The binder covers a mostly helical surface on a bacterial DUF6922 domain-containing protein. Two stretches of the target form this surface: one is rich in acidic residues and includes a short loop, while the other is a helix bearing several aromatic side chains. The binder is an 89-residue miniprotein that meets them with its second and third helices. All structures and binding outcomes described here come from computation rather than measurement.

Target sequence: MDKNLKILKELFWDYEWSSVLEKIDSPFVIARVLEIGDEEQVKTLEKAIGKRKVRRFLKKYGRRFLSEMSYNFWIYCYETNKKTQRSYIGNKRSFGRR

Starting binder sequence: MKLDELVDEFIKKFEEYAKKYEDKREFLDKYFDYVIKNVLPDFPSDEAAYVFFKVMREIRRLEREGYSKDELLKRLREILREKLKKYIN

In silico complex, binder last:
């Protein structure tokens, strides 16, 4: 798992990579990966630090550290088992049904 | 549903929000909020929803680069068609 962390390096061009690794679960690192990382980079971070730490980041720091669009998307992803509205009504409806 | 029909539905909603809100930044914020709350829950997988998130990020980037509403619309149609075909076929 940690061997794949190198793919995150390009997201931190402005910092010493060793310092990023020392703080891999910090709010700054998590925010950068969630805001600009691709799907593989996000999955790599999640495997390295665990879902619980990402959820904790979103709860405590997400609104401050992420753009509104990214925050809303990731809250949806990590809270999908608590869907309260559209998904209950839609039940896998296609987009074209409106 | 065909990919083109799905793209046309996204575009129709984009146009509605573009007309409703004069400010370019505000209309995109409202449009993205609508999609996340009302459309993404109906997507067949989290992978498909993430693809749309990447599309939204690209459109926001173009808006910040100064692209007009019309150019954003054109780019949205192109990107959605390209990125969604894997999941809509």
């Amino acid at each position: 798992m940690d061997k794949n962390l190198k793919i995150l390096k390009e997201l931190f061009w402005d910092y010493e990579w060793s310092s990023v690794l020392e703080k891999i679960d910090s709010p700054f690192v998590i925010a950068r990966v969630l805001e600009i990382g691709d799907e593989e980079q996000v999955k790599t971070l999640e495997k390295a630090i665990g879902k619980r730490k990402v959820r904790r980041f979103l709860k405590k720091y997400g609104r401050r550290f992420l753009s509104e669009m990214s925050y809303n998307f990731w809250i949806y992803c990590y809270e999908t088992n608590k869907k309260t509205q559209r998904s209950y009504i839609g039940n896998k409806r296609s987009f074209g049904r409106r | 549903m065909k990919l083109d029909e799905l793209v046309d539905e996204f575009i129709k909603k984009f146009e509605e929000y573009a007309k409703k809100y004069e400010d370019k930044r505000e209309f995109l914020d409202k449009y993205f909020d609508y999609v996340i709350k009302n459309v993404l829950p109906d997507f067949p997988s989290d992978e498909a929803a993430y693809v749309f998130f990447k599309v939204m990020r690209e459109i926001r980037r173009l808006e910040r680069e100064g692209y007009s509403k019309d150019e954003l619309l054109k780019r949205l149609r192109e990107i959605l068609r390209e990125k969604l075909k894997k999941y809509i076929n």

Each round makes one replacement in the parent sequence, meaning the best binder so far, and compares the variant with it.

## Round 1: Y50->K

Binder Y50, in the third helix, lies against target D38, E39, F73 and W74 and hydrogen-bonds to the backbone of G37 and E39. With Y50->K, the design scores below the parent sequence, and no reliable binding arrangement emerges. Lysine complements the nearby acids in charge, but probably cannot replace a ring's broad contact surface.

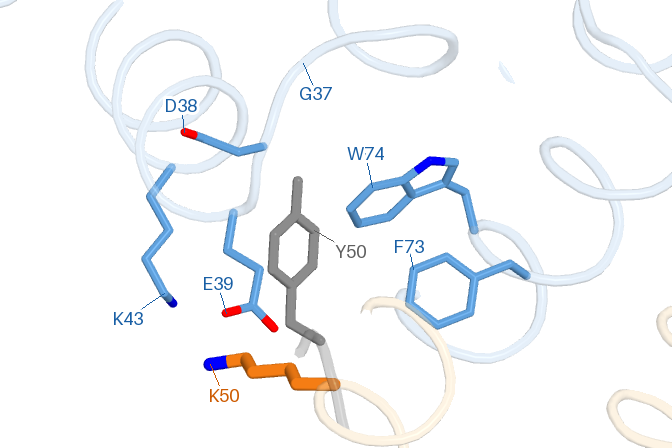
Y50->K near target D38, E39, F73 and W74, with the old side chain in gray, the new one in orange and target residues in blue. Each close-up shows one of several predicted models, with close polar atoms joined by dashes; the text counts only contacts that most of the models share.

## Round 2: I36->Y

The binder's I36, in the second helix, rests on target N72 and F73. The I36->Y variant scores below the parent sequence and cannot be placed on the target with confidence. Tyrosine may be too long for a space that accommodates a compact, branched side chain.

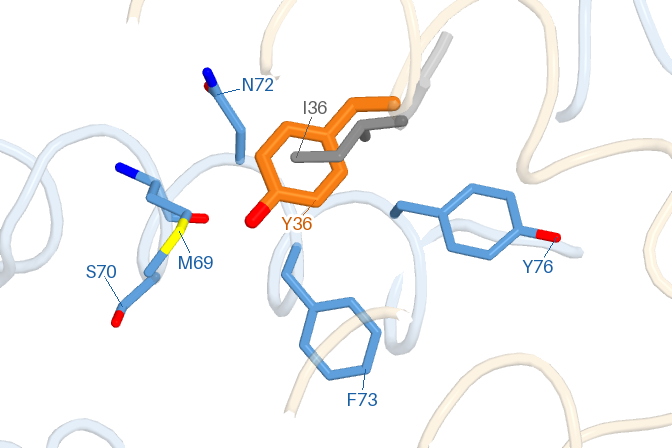
I36->Y beside target N72, F73 and Y76, with the variant laid onto the earlier design's pose.

## Round 3: R57->F

From the binder's third helix, R57 hydrogen-bonds to the backbone of target E35 and G37 and leans on M69. R57->F scores below the parent sequence, leaving the binding geometry uncertain. Phenylalanine has no side-chain hydrogen-bond donor, so the target's backbone carbonyls would presumably lose their partner.

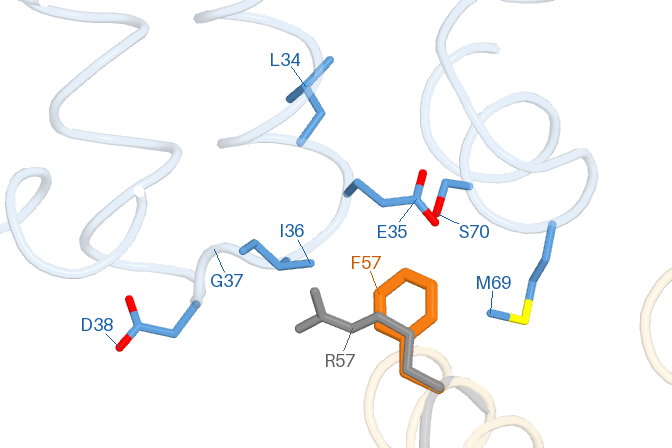
R57->F near target E35, G37 and M69, with the variant superimposed on the earlier design's pose.

## Round 4: Y50->F

Y50->F removes the hydroxyl through which the binder reaches the backbone of target G37 and E39, while preserving the ring that meets D38, E39, F73 and W74. This variant scores above the parent sequence and takes its place.

F50 keeps all four packing partners without the hydrogen bonds. The binder also shifts, bringing its R57 against the target's I36. The ring therefore seems more valuable than the hydroxyl, whose removal may let the helix settle more favorably.

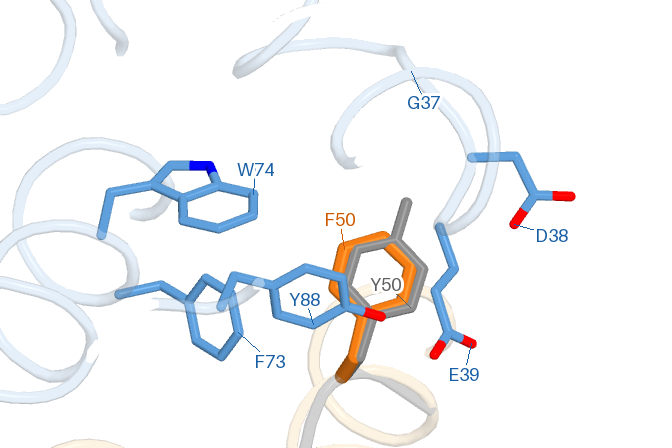
Y50->F among target G37, D38, E39, F73 and W74, with the old binder laid onto the new pose.

## Round 5: D46->N

Binder D46, early in the third helix, has no persistent contact with the target. After the replacement D46->N, which removes a negative charge, the design scores level with the parent sequence. N46 touches target Y88, outside the main patch, but this contact apparently adds little, and the replacement is not kept.

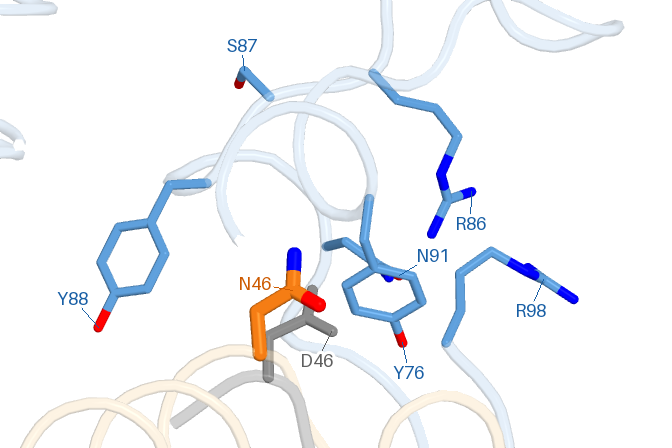
D46->N in the vicinity of target Y76, S87 and Y88.

## Round 6: F50->M

F50->M puts a flexible, sulfur-containing chain where the binder's ring meets target D38, E39, F73 and W74. The result scores below the parent sequence, with no dependable model of the complex. Methionine is hydrophobic too, so the likely missing ingredient is the rigid, flat face of the ring.

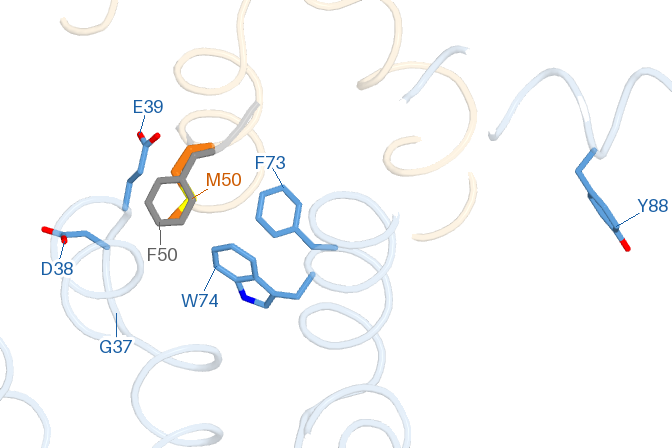
F50->M beside target D38, E39, F73 and W74.

## Round 7: F50->L

The same binder ring, lying on target D38, E39, F73 and W74, gives way to a branched side chain in F50->L. This design scores far below the parent sequence, and its position on the target is unresolved. Leucine may be too short to span these residues. Together with lysine and methionine, it suggests that the site prefers an aromatic group.

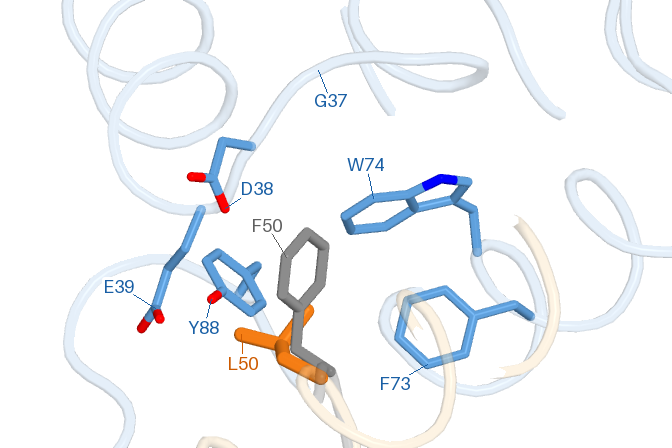
F50->L near target D38, E39, F73 and W74, with the variant placed on the earlier design's pose.

## Round 8: A49->L

Binder A49, in the third helix, only grazes target F73. Enlarging it through A49->L gives a design that scores about even with the parent sequence, so alanine stays.

L49 presses against target F73 and Y76, but the binder moves. Its L40 loses both packing and a backbone hydrogen bond with Y76, and its F53 loses touch with M69. The new contacts plausibly do no more than offset those given up.

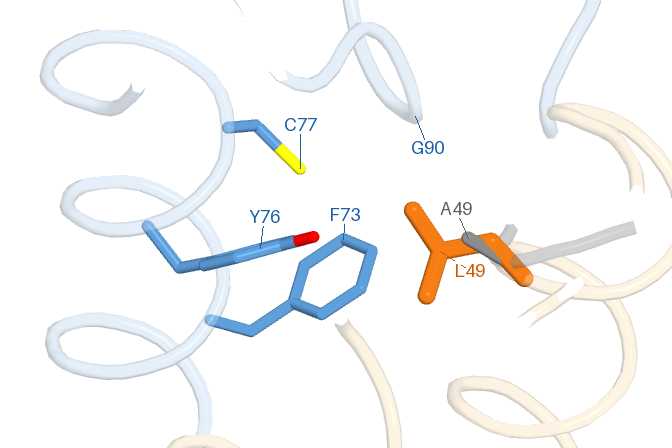
A49->L next to target F73 and Y76.

## Round 9: R57->K

In the current parent sequence, R57 hydrogen-bonds to the backbone of target E35 and G37 and touches the target's I36 and M69. R57->K, which preserves the positive charge, scores below it and yields no trustworthy placement. Charge alone thus appears insufficient. Arginine's longer side chain ends in a flat guanidinium group that can bridge several carbonyls, an arrangement that lysine's amine may not reproduce.

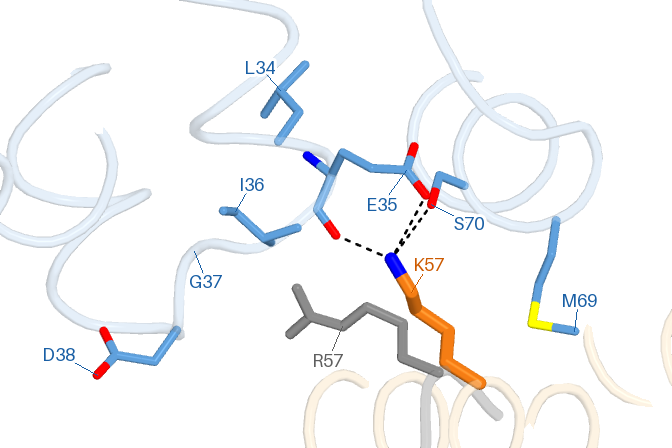
R57->K near target E35, I36, G37 and M69.

## Round 10: F53->K

Binder F53 sits in the third helix between positions 50 and 57, nestled against target M69, S70, F73 and W74. The F53->K design scores below the parent sequence, and how it would bind remains unclear. The likely cost is twofold: the ring's packing is lost, and a charge enters largely nonpolar surroundings.

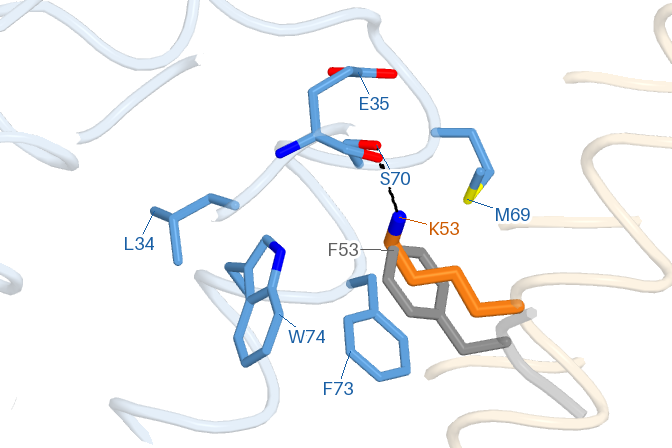
F53->K facing target M69, S70, F73 and W74.

## Round 11: F53->W

F53->W offers a larger ring to the pocket of target M69, S70, F73 and W74 that holds the binder's phenylalanine. It scores below the parent sequence.

W53 still meets M69, S70 and F73, but no longer W74. As the binder shifts, target D38 loses both its contact with binder F50 and a salt bridge with binder K54. The indole seems too bulky to fit without disturbing its neighbors.

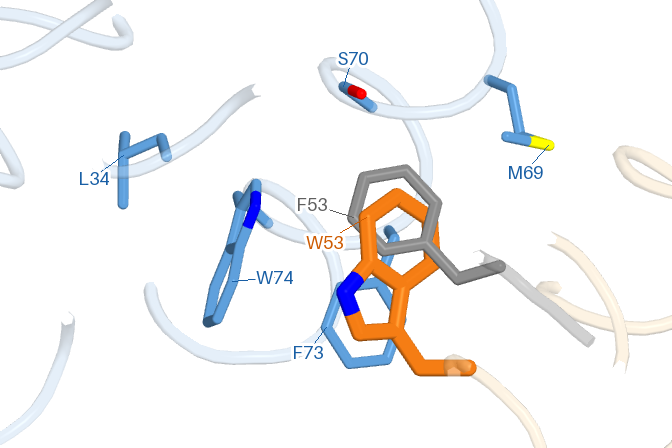
F53->W against target M69, S70, F73 and W74.

## Round 12: F53->H

With F53->H, a smaller, polar ring replaces the binder's phenyl group among target M69, S70, F73 and W74. The variant scores below the parent sequence and has no well-defined bound position. Histidine probably fills less of the pocket, and its nitrogens may lack partners once shielded from water.

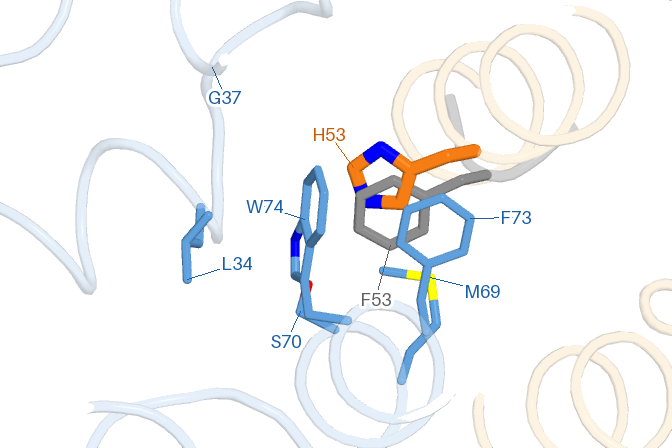
F53->H near target M69, S70, F73 and W74.

## Round 13: F53->M

F53->M keeps the binder hydrophobic where it touches target M69, S70, F73 and W74, but removes the ring. The design scores far below the parent sequence, without a credible docked arrangement. Taken together, the replacements here suggest that the pocket selects for phenylalanine's size, flatness and nonpolar character at once. Why methionine fares worse than lysine is not apparent.

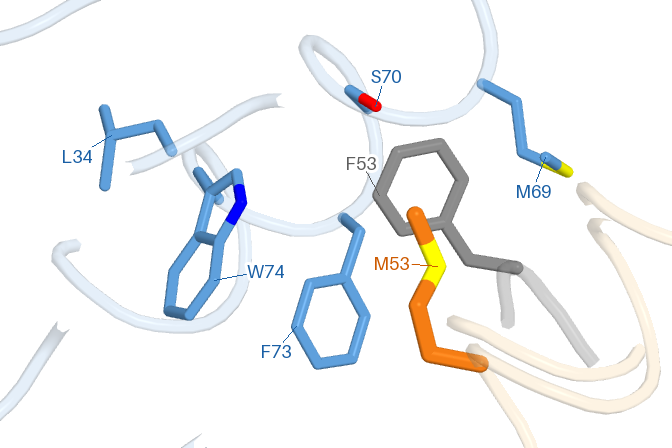
F53->M beside target M69, S70, F73 and W74.

## Round 14: F10->L

F10 belongs to the binder's first helix and makes no lasting contact with the target. The F10->L variant scores above the parent sequence and is carried forward alongside F50. L10 makes no lasting contact either, so the interface does not explain the gain. A change in the binder's internal packing is one possibility.

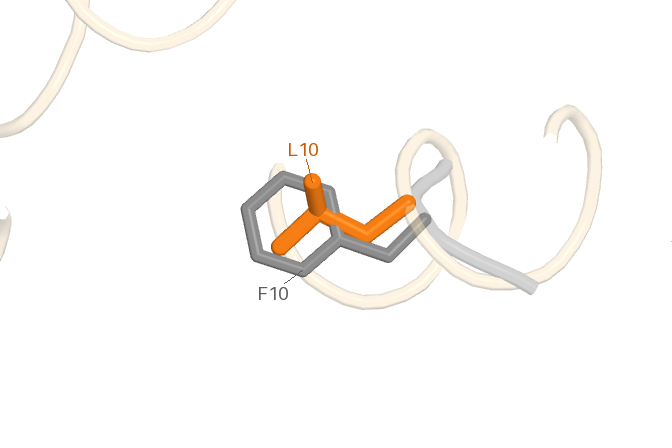
F10->L with the old binder laid onto the new pose and no target residue close enough to be drawn.

## Round 15: F50->W

F50->W enlarges the binder ring that covers target D38, E39, F73 and W74. The design scores far above the parent sequence and becomes the new parent.

W50 keeps D38, E39 and W74, gives up F73 and reaches V42. The binder shifts so that its A49 now packs against target F73 and its D29 against E68. Binder E47 is no longer close to the like-charged target E39, although the salt bridge between binder K54 and target D38 is also lost.

The broader indole likely covers this patch more fully, consistent with the aromatic preference seen earlier. Relief of charge repulsion may help, but its share cannot be separated from that of the new packing.

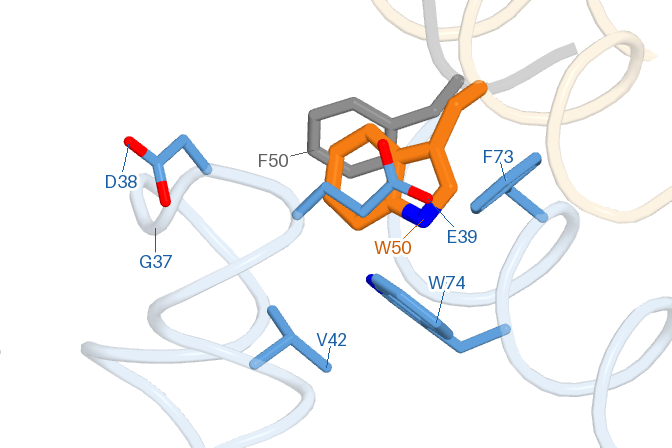
F50->W among target D38, E39, V42, F73 and W74.

## Round 16: R57->N

Binder R57 now hydrogen-bonds to the backbone of target L34 as well as E35 and G37, and rests against the target's I36. R57->N scores far below the parent sequence, and no convincing complex results. Asparagine can donate hydrogen bonds but is probably too short to reach these carbonyls. Like phenylalanine and lysine, it lacks arginine's combination of reach and a multi-donor tip.

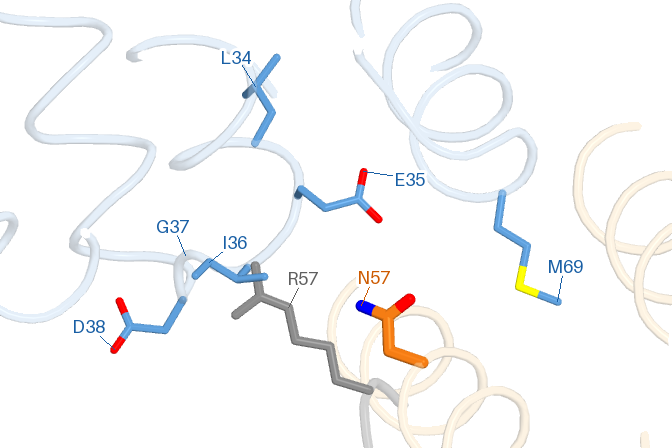
R57->N near target L34, E35, I36 and G37.

## The resulting design

The best design is that of round 15. It differs from the start by F10->L and Y50->W, the latter reached by way of phenylalanine. It scores far above the starting binder, and its interface is predicted with confidence.

Final binder sequence: MKLDELVDELIKKFEEYAKKYEDKREFLDKYFDYVIKNVLPDFPSDEAAWVFFKVMREIRRLEREGYSKDELLKRLREILREKLKKYIN

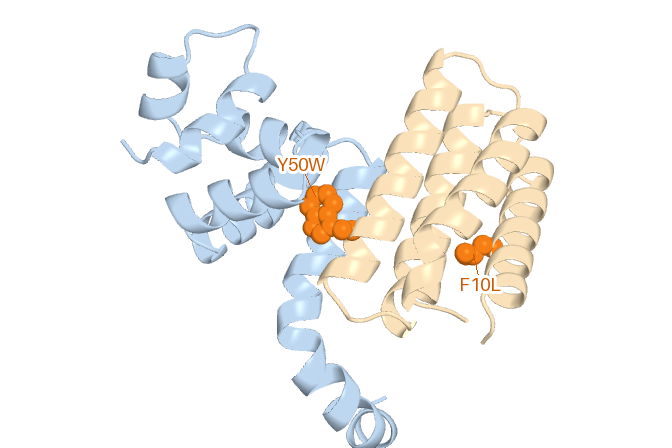
The whole final complex, with the target in pale blue, the binder in pale orange and the side chains that differ from the start as orange spheres.

## What the predictions favor

Three positions along the binder's third helix carry much of the modelled interface. Position 50 favors a large aromatic side chain, with tryptophan the best tested, covering target D38, E39, V42 and W74. Position 53 favors phenylalanine against M69, S70, F73 and W74. Position 57 favors arginine, which hydrogen-bonds to the backbone of L34, E35 and G37.

The binder's second helix supports this core. Its I36 lies on target N72, F73 and Y76, and its L40 packs against F73 and Y76 while making a backbone hydrogen bond to Y76. Binder F32, D33 and P41, along with M56 in the third helix, add contacts whose value is untested. Away from the interface, leucine is preferred to phenylalanine at position 10.

The predictions argue against nonaromatic residues at binder position 50, larger, polar or flexible substitutes at 53, loss of the guanidinium group at 57, and tyrosine at 36. The extra contacts tried at 46 and 49 bring no net gain. Despite its acidic residues, this surface appears to reward well-fitted rings and a precisely placed hydrogen-bond donor more than positive charge alone.